# Substitutions in a minibinder against a YdeI/OmpD-associated protein

The target is a bacterial YdeI/OmpD-associated family protein.

Target sequence: MTIKYFKTQQAFRTWLEKNHDKKTEIWIGFYKKDSGKTGITPAQAIDEALCFGWIDGVRQAIDELSYTNRYTPRTKKSKWSKINTENVERLIKLGYMTESGLKAIEEAKADGRWDMAYDSPKNAKAPEDFLKALKKKKRAAEFFKTLNKQNIFAIVYRLQNSKKAETRERWINKIIQMLENGEKFH

Starting binder: MTEEKQEIMEELFKIFHALSEEIEKLEDKIEASKGSKLEKIYKERLEKVDELIDEVIREFVKVMQ

Structure prediction before any mutation:
Amino acid sequence: MTIKYFKTQQAFRTWLEKNHDKKTEIWIGFYKKDSGKTGITPAQAIDEALCFGWIDGVRQAIDELSYTNRYTPRTKKSKWSKINTENVERLIKLGYMTESGLKAIEEAKADGRWDMAYDSPKNAKAPEDFLKALKKKKRAAEFFKTLNKQNIFAIVYRLQNSKKAETRERWINKIIQMLENGEKFH
Amino acid sequence: MTEEKQEIMEELFKIFHALSEEIEKLEDKIEASKGSKLEKIYKERLEKVDELIDEVIREFVKVMQ
């Protein structure tokens, strides 16, 4: 395995511009804090990988002062983390995303991997407007506290993607009425 | 989550997104047809799509458990 070191974030971006659709992997070398050496940071490399539809993977020690991570193109099976989705949103706002990065995001959104990363059952929290409406209905609020993570996720997921305030309000009221009746999605 | 359950969840997410797109289209049609006879027809369709979404959401919970 050949390990490449980049002095700057731009140097890795330039490599990706030339190679992101022609190469299948790169092993990037990183210096530990105690090395006294400078170069691209893991956070910078992850940002550039996201911009081009690549992902970091296997980490291996080189020595006491350096390590390497393998970077590869994302596939349809590549997972997305909550942190990845947040970083992508930042990178889009800053104008750094490329067409190949956007295609990887579109695929993840189309096949549900983005939703699993962003609003997974482990991380789902009821939105504030729902909770405010829920507090006005004592019986529903008490029943809501008994729900497991899967049913909380179902409520959160049911409410997302509404664009109109009237539709979102209708959906909130429908769910609160369900909870008032002691009913849940499953 | 097993690989089979994850695959089923991914299909359910795809169905949810397709139904959500239909909701958006119907909401636009309802606004554009406000005050006409078509408004009632689109509202009726919206209710049916809401029911389908609810069934998809129930299946989410079933598969995740």

All structures and binding effects described here are computed predictions, not measurements.

## Step 1: Position 28

The first substitution is aspartate 28 to glutamate, in the binder's first helix, where Asp28 forms a salt bridge with target Lys164. By the model, binding is about as likely as before, and the starting design stays. Glu28 makes no steady contact, suggesting that the bridge is dispensable.

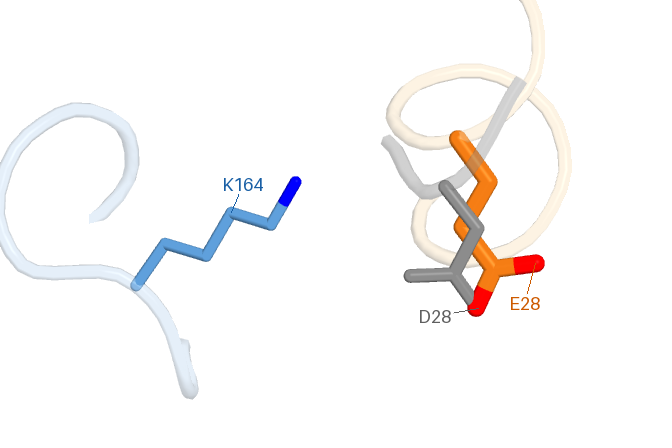
Aspartate 28 (old side chain, gray) to glutamate (new, orange), with target Lys164 in blue. Throughout, dashed lines are the polar contacts of just the one model drawn; the discussion ignores those that don't recur across predictions.

## Step 2: Positions 10 and 62

Two binder residues change: glutamate 10 to proline in the first helix, and lysine 62 to arginine in the second. Glu10 grazes target Asp111, Arg113 and Met116, while Lys62 rests against target His186. The model finds this variant more likely to bind, and it becomes the best design so far.

Pro10 lies against Asp111, and Arg62 keeps the His186 contact. Binder Ile53 and Val61 also reach target Trp171 and Phe185, respectively. Closer nonpolar packing may explain the gain, but neither substitution can be credited alone.

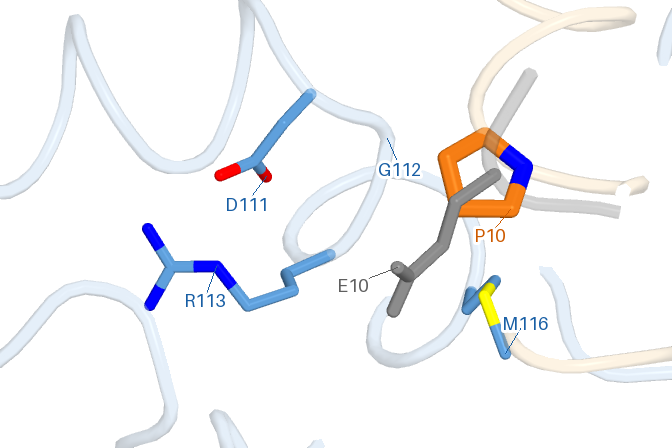
Glutamate 10 to proline, with target Asp111, Gly112, Arg113 and Met116.

## Step 3: Position 13

Next comes phenylalanine 13 to tyrosine, where the binder's first helix meets target Gly112, Asp115, Met116 and Tyr157. The result is less likely to bind, by the model, and is dropped. Tyr13 keeps those neighbors, but the second helix loses its new contacts with target Trp171 and Phe185, and a salt bridge to target Lys174. The added hydroxyl may fit poorly and shift the binder.

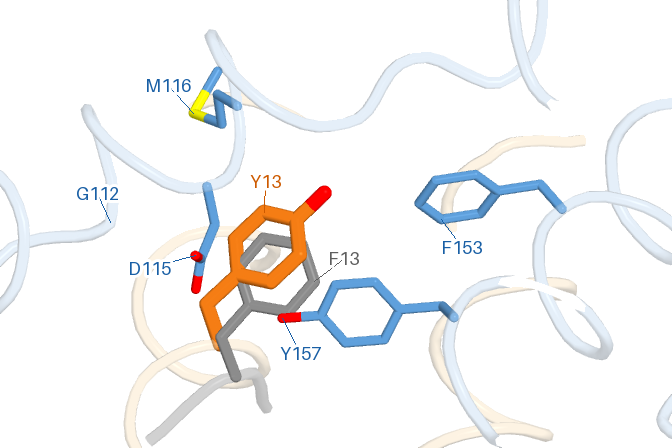
Phenylalanine 13 to tyrosine, among target Gly112, Asp115, Met116, Phe153 and Tyr157.

## Step 4: Positions 23 and 28

This step pairs isoleucine 23 to alanine with aspartate 28 to glutamine. Binder Ile23 lightly touches target Thr167, Arg170 and Trp171, and Asp28 bridges to target Lys164. The model makes binding far less likely, so both are discarded.

Neither new residue holds a steady contact, and binder Phe16 leaves target Arg158. Since step 1 tolerates losing the bridge, the loss of isoleucine's nonpolar bulk is the likelier cause, though it is not tested alone.

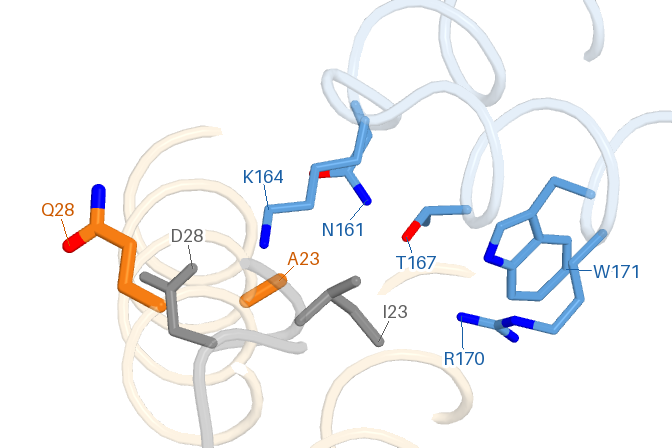
Isoleucine 23 to alanine and aspartate 28 to glutamine, near target Lys164, Thr167, Arg170 and Trp171.

## Step 5: Position 37

The substitution is lysine 37 to alanine, at a second-helix position with no steady target contact. The modelled chance of binding hardly moves, and Lys37 stays. Alanine makes no contact either, as expected away from the interface.

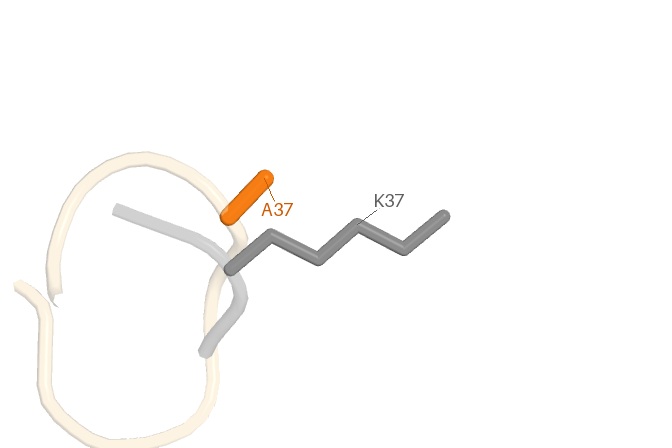
Lysine 37 to alanine, with no target residue close enough to draw.

## Step 6: Positions 24 and 61

Here glutamate 24 to aspartate accompanies valine 61 to isoleucine. Binder Glu24 lies against target Lys163, and Val61 sits among target Gln150, Asn151, Phe185 and His186. By the model, the pair leaves the design less likely to bind, and neither is kept.

Asp24 touches target Lys164 instead. Ile61 adds target Ala154, while binder Arg62 loses His186. Shorter reach at 24 or crowding at 61 could be responsible.

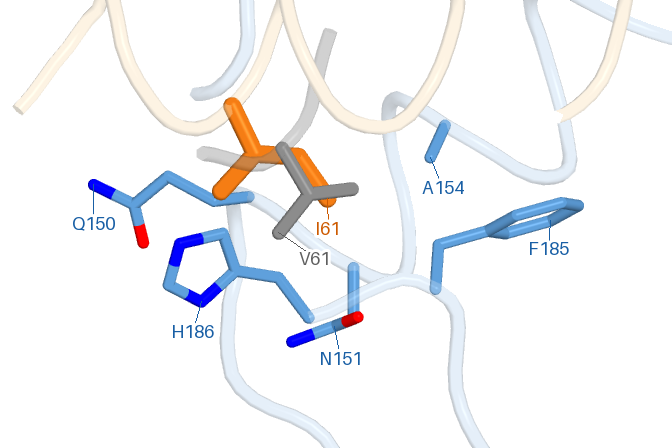
Valine 61 to isoleucine, among target Gln150, Asn151, Ala154, Phe185 and His186.

## Step 7: Position 57

In the second helix, the change is isoleucine 57 to leucine, where Ile57 contacts target Arg158 and Phe185. Binding becomes more likely, by the model, making this the best design so far. Leu57 additionally reaches target Ala154, and binder Phe60 meets target Phe153. Leucine branches farther from the backbone, which probably suits both this nonpolar patch and the helix.

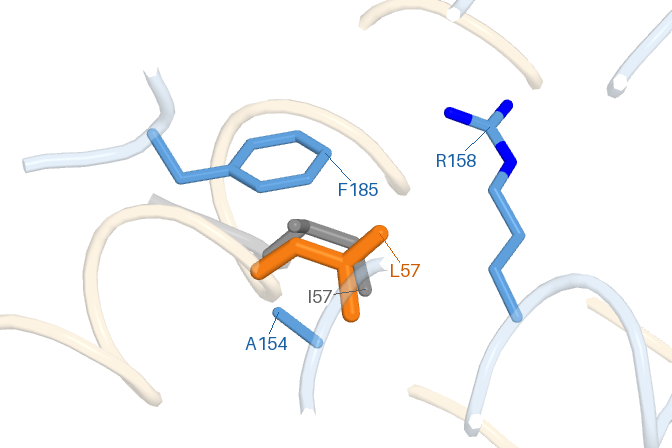
Isoleucine 57 to leucine, against target Ala154, Arg158 and Phe185.

## Step 8: Position 9

This step takes methionine 9 to leucine, at a first-helix position that has no steady target contact. The model rates it about equally likely to bind, and Met9 remains. Leu9 only brushes target Asp111. A few contacts shift elsewhere, with little apparent net effect.

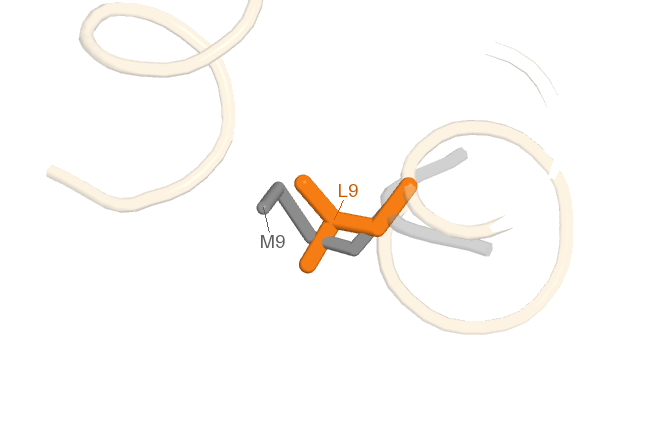
Methionine 9 to leucine, with no target residue near enough to show.

## Step 9: Positions 57 and 62

The substitutions are leucine 57 to proline and arginine 62 to threonine. Binder Leu57 contacts target Ala154, Arg158 and Phe185, and Arg62 contacts target His186. Together they make the design far less likely to bind, by the model, and are rejected.

Pro57 keeps the same neighbors, and Thr62 hydrogen-bonds to His186. However, binder Leu46 leaves target Arg170, and binder Asp50 loses its bonds to Arg158 and target Trp171. Proline lacks a backbone amide hydrogen and may distort the helix at this central site, although threonine could also contribute.

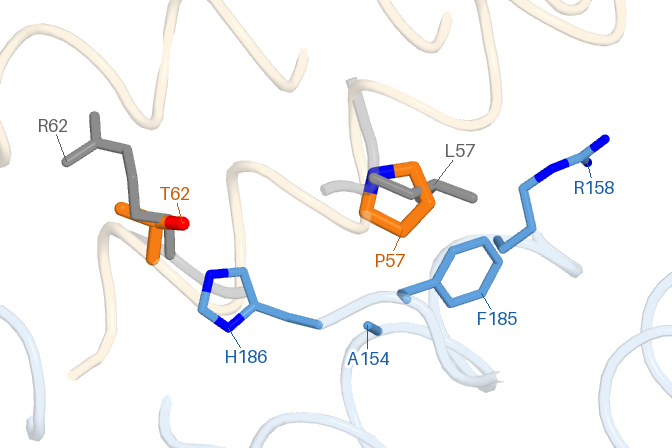
Leucine 57 to proline and arginine 62 to threonine, with the old binder laid onto the new pose beside target Ala154, Arg158, Phe185 and His186.

## Step 10: Positions 58 and 64

Near the binder's C-terminus, arginine 58 to methionine is combined with methionine 64 to asparagine. Arg58 lies on target Phe185, and Met64 on target Pro121, Gln150 and Phe153. The model judges this variant less likely to bind, so it is set aside.

Met58 retains Phe185. Asn64 keeps Pro121 and makes a backbone hydrogen bond to Gln150, but loses Phe153. Binder Arg62 and Gln65 also shed contacts. A short polar residue may cover this patch poorly, though the two effects cannot be separated.

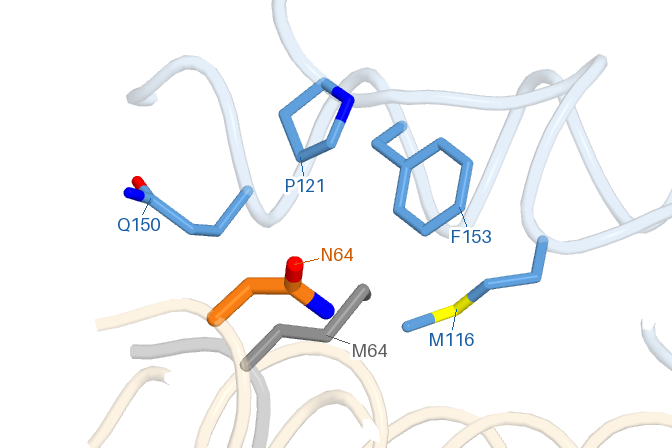
Methionine 64 to asparagine, near target Met116, Pro121, Gln150 and Phe153.

## Step 11: Positions 14 and 46

This step makes two substitutions, lysine 14 to methionine and leucine 46 to methionine. Binder Lys14 touches target Asp111, and Leu46 touches target Arg170. By the model, the likelihood of binding is essentially unchanged, and neither is adopted. Each methionine keeps its predecessor's partner, so a flexible nonpolar chain seems sufficient at both sites.

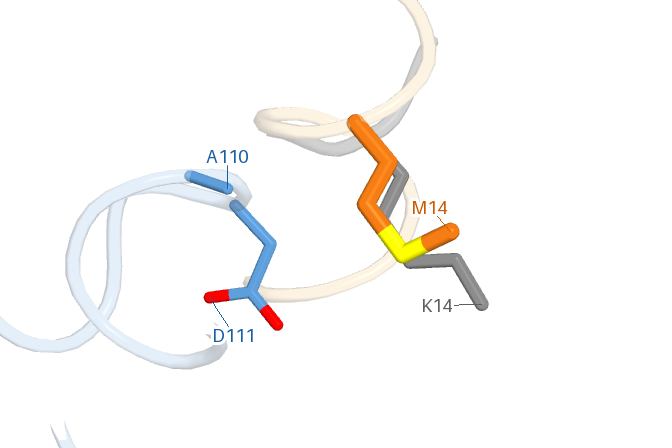
Lysine 14 to methionine, beside target Ala110 and Asp111.

## Step 12: Position 54

The substitution is aspartate 54 to methionine, in the second helix, where Asp54 forms salt bridges with target Arg158 and Lys174. The design is more likely to bind, by the model, and becomes the best design so far.

Met54 nestles against target Trp171 and Phe185. Binder Asp50 loses its bridge to Arg158 and its hydrogen bond to Trp171. In the first helix, Ser20 now hydrogen-bonds to Arg158 and the backbone of target Asn161, and Glu24 to target Thr167. Covering the aromatic rings, together with these new bonds, probably outweighs the lost charge pairs.

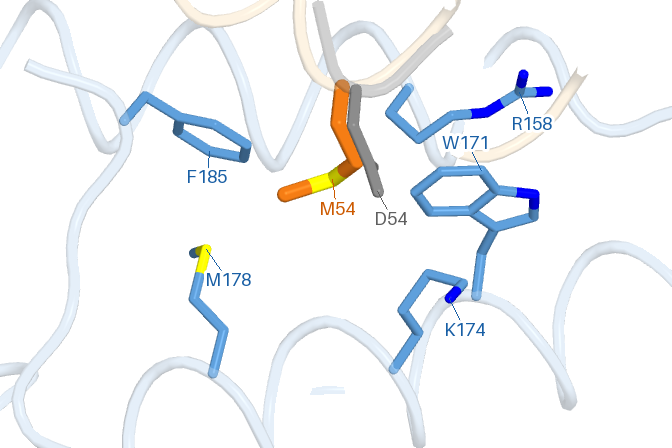
Aspartate 54 to methionine, among target Arg158, Trp171, Lys174, Met178 and Phe185.

## Step 13: Position 28

The change is aspartate 28 to isoleucine, at the binder's salt bridge to target Lys164. The model sees little difference in how likely binding is, and Asp28 stays. Ile28 rests against Lys164 while binder Glu24 loses its hold on that residue, again suggesting that the charge at 28 matters little.

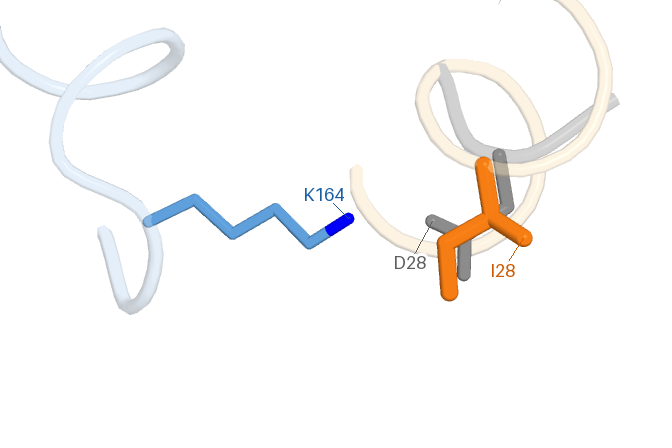
Aspartate 28 to isoleucine, next to target Lys164.

## Step 14: Position 27

This step takes glutamate 27 to alanine. Binder Glu27 hydrogen-bonds to target Thr167 and forms a salt bridge with target Arg170. Binding remains about as likely, by the model, and the substitution is not retained. Ala27 touches target Lys164 instead. The lost polar bonds may be worth little because water competes for them.

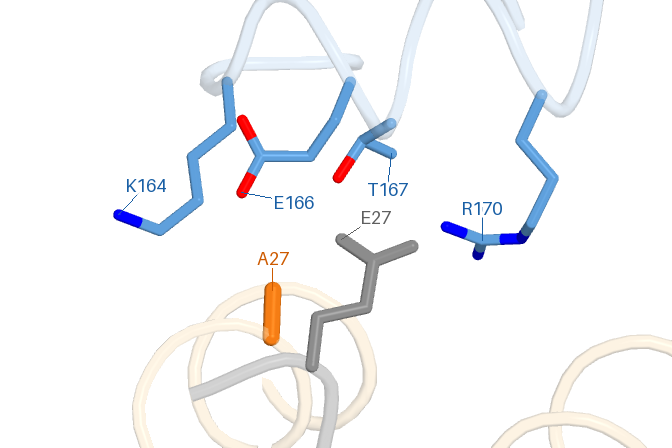
Glutamate 27 to alanine, near target Lys164, Glu166, Thr167 and Arg170.

## Step 15: Position 17

In the first helix, the substitution is histidine 17 to arginine, where His17 hydrogen-bonds to target Tyr157. The model's outlook for binding stays much the same, and His17 is kept. Arg17 instead touches target Lys109 and forms a salt bridge with target Asp115, apparently an even trade.

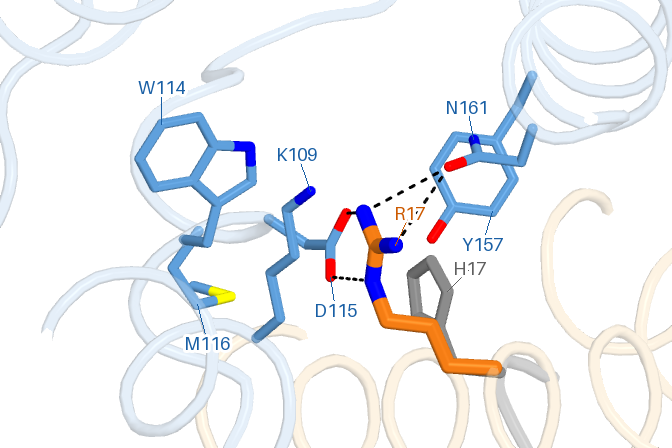
Histidine 17 to arginine, near target Lys109, Asp115 and Tyr157.

## The resulting design and what the target favors

The best design overall comes from step 12 and carries Pro10, Met54, Leu57 and Arg62. By the model, it is far more likely to bind than the starting design, and its interface is predicted with confidence.

Final binder: MTEEKQEIMPELFKIFHALSEEIEKLEDKIEASKGSKLEKIYKERLEKVDELIMEVLREFVRVMQ

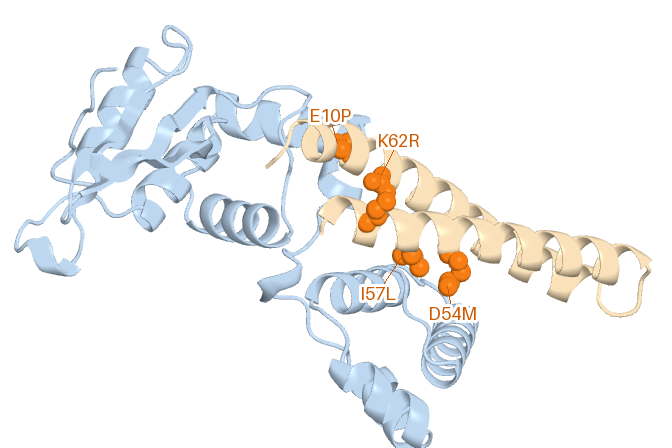
The final complex, with the target in pale blue, the binder in pale orange and the substituted side chains as orange spheres.

The predictions favor nonpolar coverage of the target's aromatic residues. Single substitutions support methionine at binder position 54, against Trp171 and Phe185, and leucine at 57, against Ala154, Arg158 and Phe185. They also support phenylalanine over tyrosine at 13, against Met116 and Tyr157. Paired substitutions suggest, less firmly, keeping binder Ile23, Val61 and Met64, along with the reach of Glu24.

Binder Phe16, Ile53 and Phe60 extend the nonpolar face, and Ser20 adds hydrogen bonds, though none is varied here. Polar contacts at 17, 27 and 28 appear replaceable, and positions 9 and 37 offer little.

The predictions argue against adding a hydroxyl at 13 or returning to aspartate at 54. More tentatively, they warn against shrinking 23, placing a short polar residue at 64, or putting proline at 57, even though proline is accommodated at 10.